Scientist: A phenylalanine sits almost at the start of the target's chain, at a site that also spans strands and helices. The target is an AMP-dependent synthetase/ligase domain-containing protein from Prosthecomicrobium hirschii, possibly just one domain of it: MAFVQSDLDALDAAMRGGVKSLRTADGKTIEYQSVSDYQRLRAMMLDDIAAASPARVSRSLVVGHDRG

The starting nanobody, numbered sequentially rather than by an antibody scheme, is: QVQLVESGGGSVQAGGSLRLSCAASGSSLSDYGIGWFRQAPGKEREGVAALLPKINLRYYANSVKGRFTVSLDNAKNTVYLQMNSLKPEDTALYYCAADRKQSSEALEPDDYAYWGQGTQVTVSA

Backbone model:
Amino acid sequence: MAFVQSDLDALDAAMRGGVKSLRTADGKTIEYQSVSDYQRLRAMMLDDIAAASPARVSRSLVVGHDRG
Amino acid sequence: QVQLVESGGGSVQAGGSLRLSCAASGSSLSDYGIGWFRQAPGKEREGVAALLPKINLRYYANSVKGRFTVSLDNAKNTVYLQMNSLKPEDTALYYCAADRKQSSEALEPDDYAYWGQGTQVTVSA
């Protein structure tokens, strides 16, 4: 399953706490080793979030992603 | 093209350890996303662990987190799965797989083009 906003939030929280791993919404653990790996993972998450947002959640989140 | 050969499977008692190897030929594994998958009788193949070497990410299914570790030895062009604290529910045929995409869905078997033959792991109570 593609990354969602809560995955990005978990990644950023892990980095702020000095932790090199996160648990995703779909139940996986992802480990990174360096700041550059974190940045690449973060970019991948942003791409997935952008690609998924309009079609999947229109009842609750369409255009509303920007409202929130 | 890459060819993959798994080894290291076997029988072990619960609590034991095994290390699986996936030796590659034809291409360098550092150019591929590499995943370990397993299939128990009557179940669908499921992703267990994966390594995305270009971005140095490691993925683990929740059921194996903390017990299994994936690693790559570039010099030997071989991926390993170290399996510790094995449980009977880990019993399955384990497969190594590779794909040129290194995507967010690294534990999805449908995203992988190249597969090994599998190696059996059996964990007795």

How do they meet?

Colleague: All the structures and binding effects I describe are computed predictions, not measurements. The nanobody's CDR2 and adjoining framework pair backbone to backbone with the target's strand at T29 and E31. CDR3 reaches that phenylalanine, F3, and the target's M1, K28, M44 and D48.

Scientist: The first candidate has two CDR3 swaps, Q102->E and E108->R. What happens?

Colleague: Q102 only grazes the target's M44, and E108 its M1. The pair is predicted to improve binding and is kept. E102 still grazes M44, while R108 has no lasting contact, so the interface doesn't explain the gain.

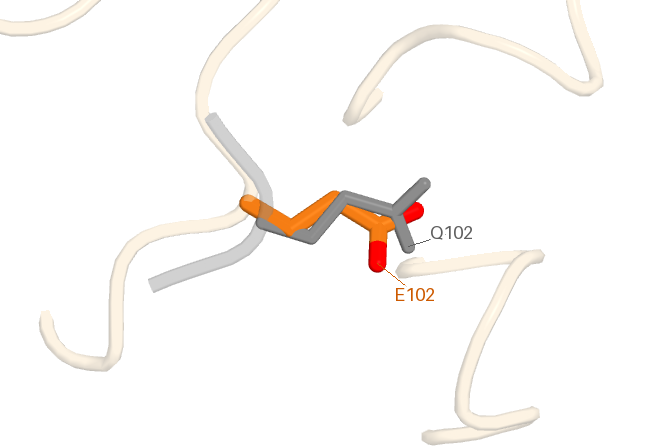
Q102->E is shown with no target residue near enough to draw; close-ups use gray for the old side chain, orange for the new and blue for the target. Here and below, any dashes link polar atoms that lie close in one sampled model; the text counts only contacts that most of the models share.

Scientist: What about R58->G in CDR2 with S104->Y in CDR3?

Colleague: R58 makes a backbone hydrogen bond with the target's E31. S104 rests against the target's F3 and M44 and hydrogen-bonds to D48. This candidate is far less likely to bind, by the model, and has no reliable placement. Glycine may loosen the paired strand, or tyrosine may be too bulky for serine's spot.

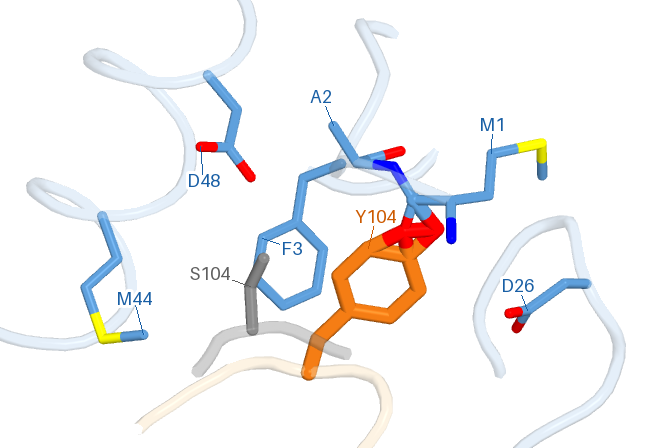
S104->Y is shown with the target's F3, M44 and D48.

Scientist: And D111->N in CDR3?

Colleague: D111 has no persistent contact with the target. The swap is predicted to be beneficial and joins the best design so far. N111 makes none either. The nanobody's N62 loses a backbone bond to the target's G27, and its K65 nears the similarly charged R23. Neither explains the gain, though removing a negative charge might act indirectly.

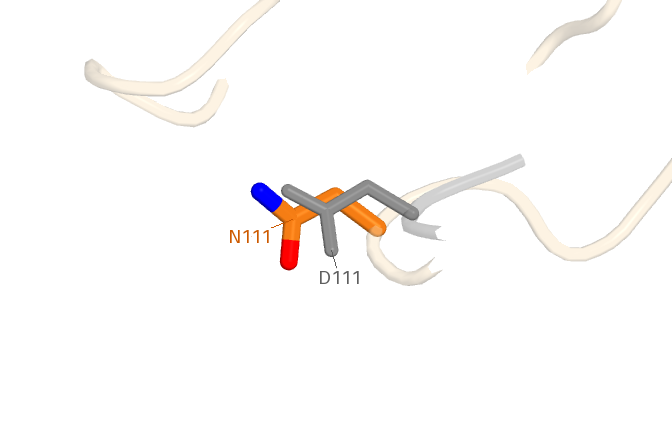
D111->N is shown with no target residue near enough to draw.

Scientist: How does L57->F fare in CDR2?

Colleague: L57 nestles against the target's I30, Y32 and L41, a hydrophobic patch between strand and helix. Phenylalanine is predicted to impair binding severely. No dependable pose emerges, perhaps because the rigid ring won't fit where leucine does.

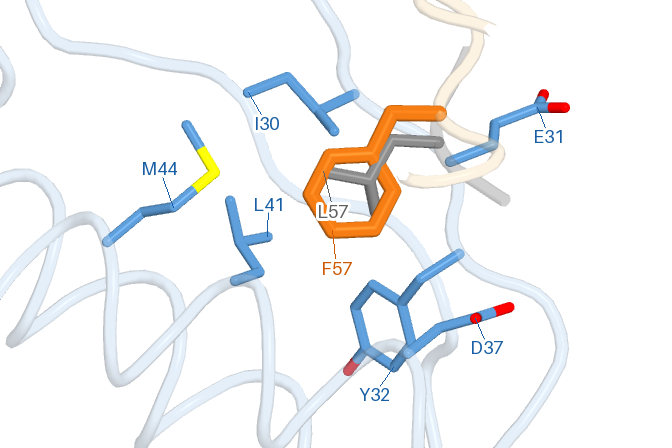
L57->F is shown with the target's I30, Y32 and L41.

Scientist: Suppose we combine R58->K and E102->H.

Colleague: R58 bonds through its backbone to the target's E31, and E102 brushes M44. Together the swaps are predicted to be strongly deleterious. Yet K58 keeps the bond, H102 still brushes M44, and the nanobody's K65 moves away from the target's R23. Those contacts don't account for the loss.

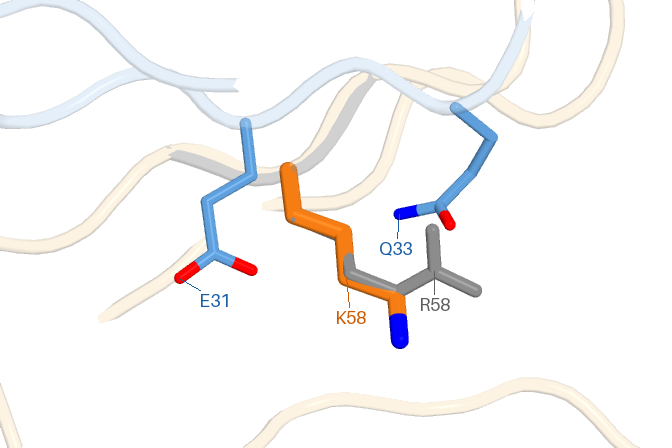
R58->K is shown with the target's E31 and Q33.

Scientist: What of N56->Y with Y59->M, both in CDR2?

Colleague: N56 hydrogen-bonds to the target's D37, while Y59 lies against F3, K28 and I30. The model makes this pair much less likely to bind. Y56 leans on Q33 instead, M59 misses F3, and the nanobody's E105 loses a hydrogen bond to the target's A2. The nanobody gains a salt bridge from R58 to E31 and regains N62's bond to G27, apparently without compensating. Either swap could be responsible.

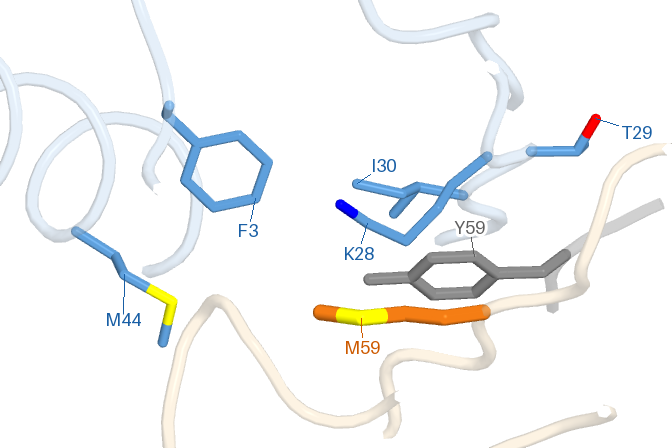
Y59->M is shown with the target's F3, K28 and I30.

Scientist: And R58->K by itself?

Colleague: Again the starting contact is the backbone bond to the target's E31. The swap is predicted to be neutral and isn't kept. Lysine preserves the bond, which needs no particular side chain, although the nanobody's K54 loses its bond to R40 and L57 leaves I30. That points to E102->H, alone or in combination, as the earlier pair's problem.

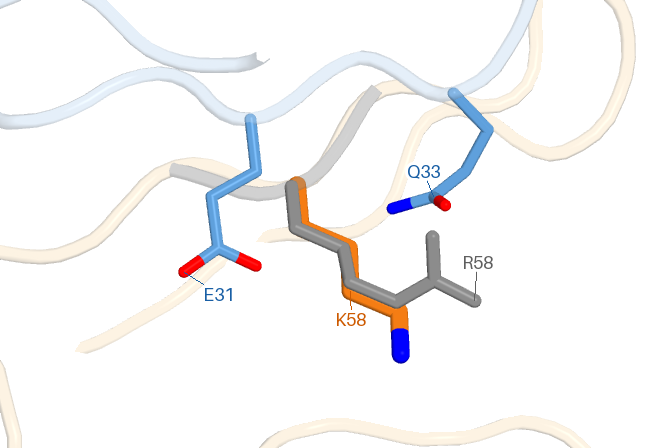
R58->K is shown beside the target's E31 and Q33.

Scientist: What does I55->N do in CDR2?

Colleague: I55 sits against R40 and M44 on the target's helix. With asparagine the nanobody is more likely to bind, by the model, so we carry it forward. N55 only skims D37, R40 and M44, and neighboring K54 loses its backbone bond to R40. Less contact is no obvious advantage, but a small polar residue may suit this partly charged surface or the loop's shape.

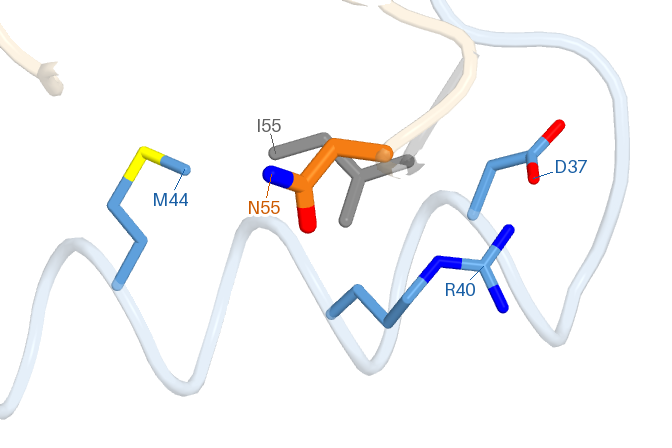
I55->N is shown with the target's D37, R40 and M44.

Scientist: Take K54->E in CDR2 with E105->F in CDR3.

Colleague: K54 just reaches the target's R40. E105 lies against the target's M1 and A2 and hydrogen-bonds to their backbone. Predicted binding is greatly impaired. E54 stays marginal, and F105 keeps the packing but cannot make those bonds. Their loss is a plausible cause, despite extra contacts from the nanobody's N62, though the charge reversal at 54 could contribute.

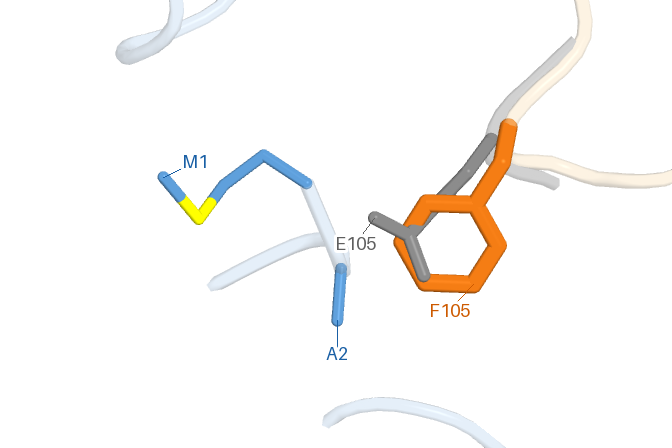
E105->F is shown with the target's M1 and A2.

Scientist: How about Y59->S alone?

Colleague: In the best design so far, Y59 rests on the target's I30. Serine is predicted to be highly deleterious. It makes only glancing contact with K28, T29 and I30, which suggests that a large side chain is needed to cover this strand.

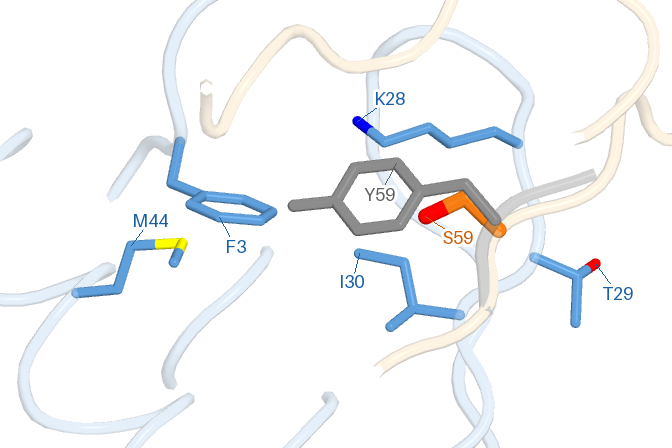
Y59->S is shown with the target's K28, T29 and I30.

Scientist: What if the swap is L57->I?

Colleague: Leucine touches the target's I30, Y32 and L41. Its isomer leaves the nanobody less likely to bind, by the model. I57 keeps only L41, although the nanobody's L52 now meets M44. Isoleucine branches closer to the backbone, so shape probably matters as well as hydrophobicity.

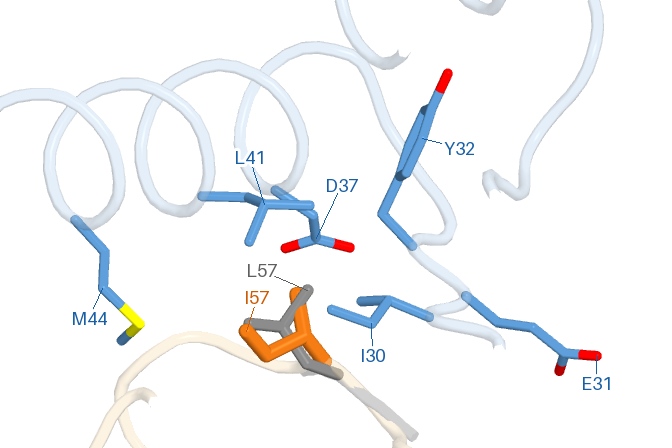
L57->I is shown with the target's I30, Y32 and L41.

Scientist: And L57->F, now that N55 is in place?

Colleague: Leucine starts against the same three target residues, and the swap is again predicted to impair binding heavily. The model can't settle on a pose, so the nearby change doesn't seem to make room for a ring.

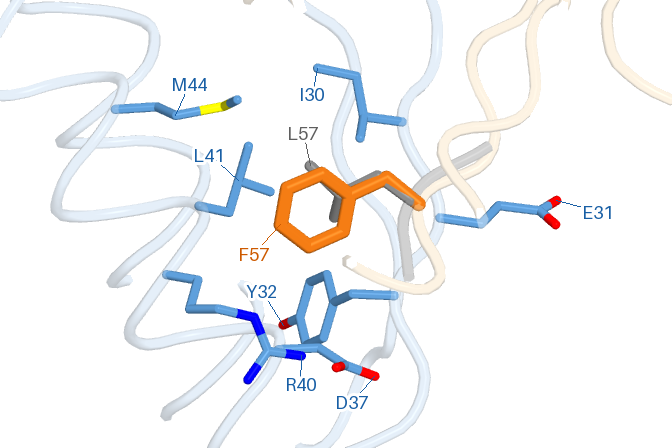
L57->F is shown among the target's I30, Y32, R40 and L41.

Scientist: What comes of S103->R with L107->F in CDR3?

Colleague: S103 has no stable contact, and L107 lies against the target's K28. This candidate is predicted to improve binding and becomes the best design so far. R103 grazes M44 and F107 stays on K28. The nanobody's framework N62 gains contact with K28 and hydrogen bonds to the backbone of G27 and T29. An aromatic face may suit lysine's long, positively tipped chain, but neither swap can take the credit alone.

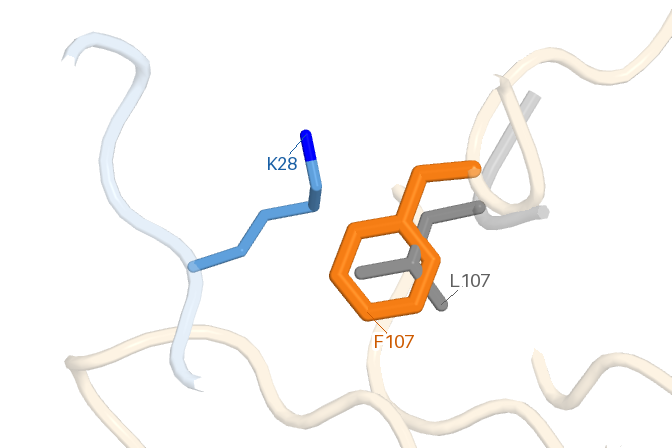
L107->F is shown with the target's K28.

Scientist: Where does L57->A leave us?

Colleague: L57 now contacts the target's Y32 and L41. Alanine is predicted to be very deleterious. It merely brushes I30 and E31, and the nanobody's N62 loses contacts with G27 and K28, while L52 and S104 gain contact with M44. A methyl group presumably leaves the hydrophobic patch unfilled.

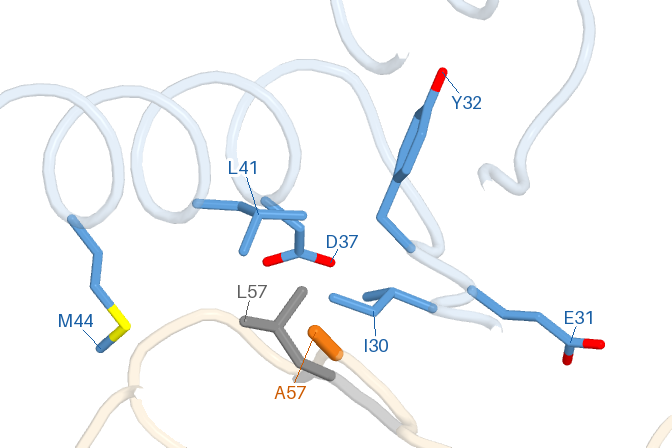
L57->A is shown with the target's I30, E31, Y32 and L41.

Scientist: Consider E105->A with F107->Y.

Colleague: E105 hydrogen-bonds to the backbone of the target's M1 and A2, and F107 rests on K28. By the model, binding becomes far less likely. A105 hardly reaches A2. Y107 keeps K28 and adds a hydrogen bond to D26, while the nanobody's Y59 loses K28. Both candidates that remove E105 fare badly, which implicates its bonds, though each carries another swap.

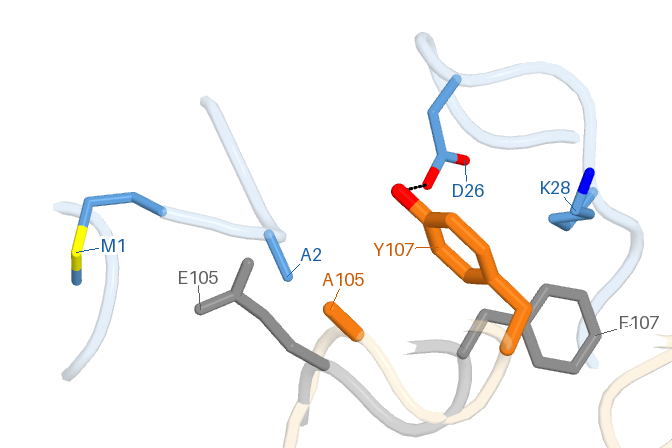
E105->A and F107->Y are shown with the target's M1, A2, D26 and K28.

Scientist: What about N55->K together with Y59->S?

Colleague: N55 skims the target's D37, R40 and M44, and Y59 covers F3, K28 and I30. The combination is predicted to impair binding. K55 settles against R40 and M44, with a backbone bond to R40, while S59 again hardly meets the strand. Lysine may soften the loss of tyrosine, but the background also differs from the earlier serine candidate.

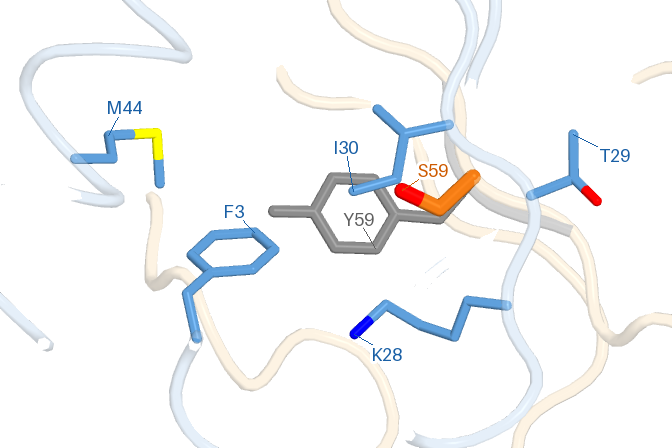
Y59->S is shown with the target's F3, K28 and I30.

Scientist: And L57->I with F107->L?

Colleague: L57 touches the target's Y32 and L41, and F107 touches K28. These swaps are predicted to be deleterious. I57 retains only L41, L107 stays on K28, and the nanobody's N62 lets go of G27 as K65 nears R23. Isoleucine is unfavorable alone too, so this says little about position 107.

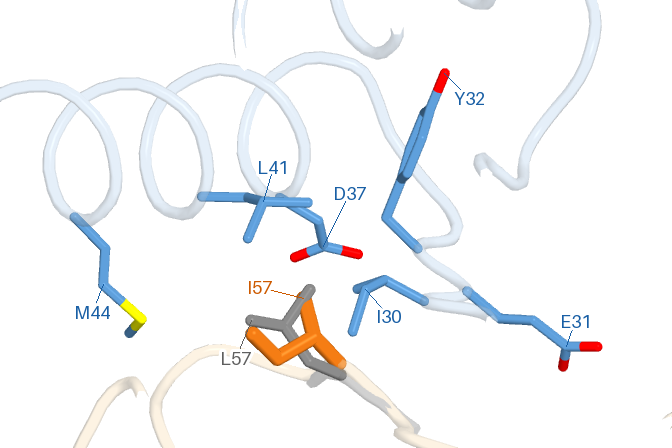
L57->I is shown beside the target's Y32 and L41.

Scientist: Which design is best overall?

Colleague: The one carrying I55->N, Q102->E, S103->R, L107->F, E108->R and D111->N. By the model it is far more likely to bind than the start, and its interface is confidently predicted. Its sequence is: QVQLVESGGGSVQAGGSLRLSCAASGSSLSDYGIGWFRQAPGKEREGVAALLPKNNLRYYANSVKGRFTVSLDNAKNTVYLQMNSLKPEDTALYYCAADRKERSEAFRPDNYAYWGQGTQVTVSA

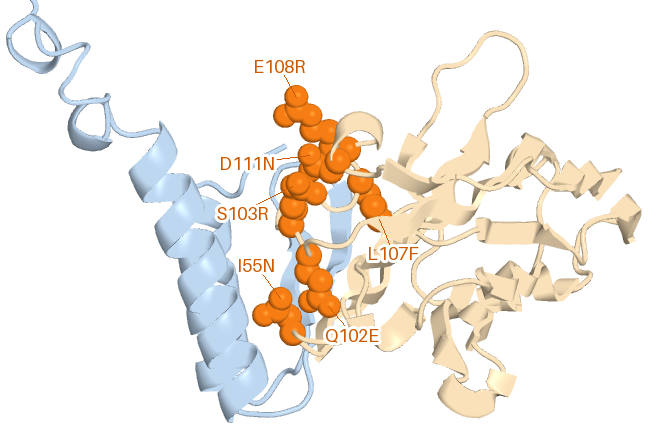
The final complex is shown with the target in pale blue, the nanobody in pale orange and the changed side chains as orange spheres.

Scientist: So what does this target want from a binder?

Colleague: The predictions favor backbone pairing with its strand, through the nanobody's R58, Y60 and N62, with K65 forming a salt bridge to the target's E31. Lysine also serves at 58. The clearest side-chain preferences are leucine at 57, against the target's Y32 and L41, and a large residue such as tyrosine at 59, over F3, K28 and I30.

On evidence from paired swaps, they also favor hydrogen-bonding groups: N56 for the target's D37, a small S104 for D48, and E105 for the backbone of M1 and A2. The favored design has phenylalanine at 107 against K28, and its other changes lie at the margins, including polar asparagines at 55 and 111.

They argue against enlarging, shrinking or rebranching L57 and against serine at 59. Less certainly, they disfavor histidine at 102 and giving up those hydrogen bonds, even when new contacts appear elsewhere.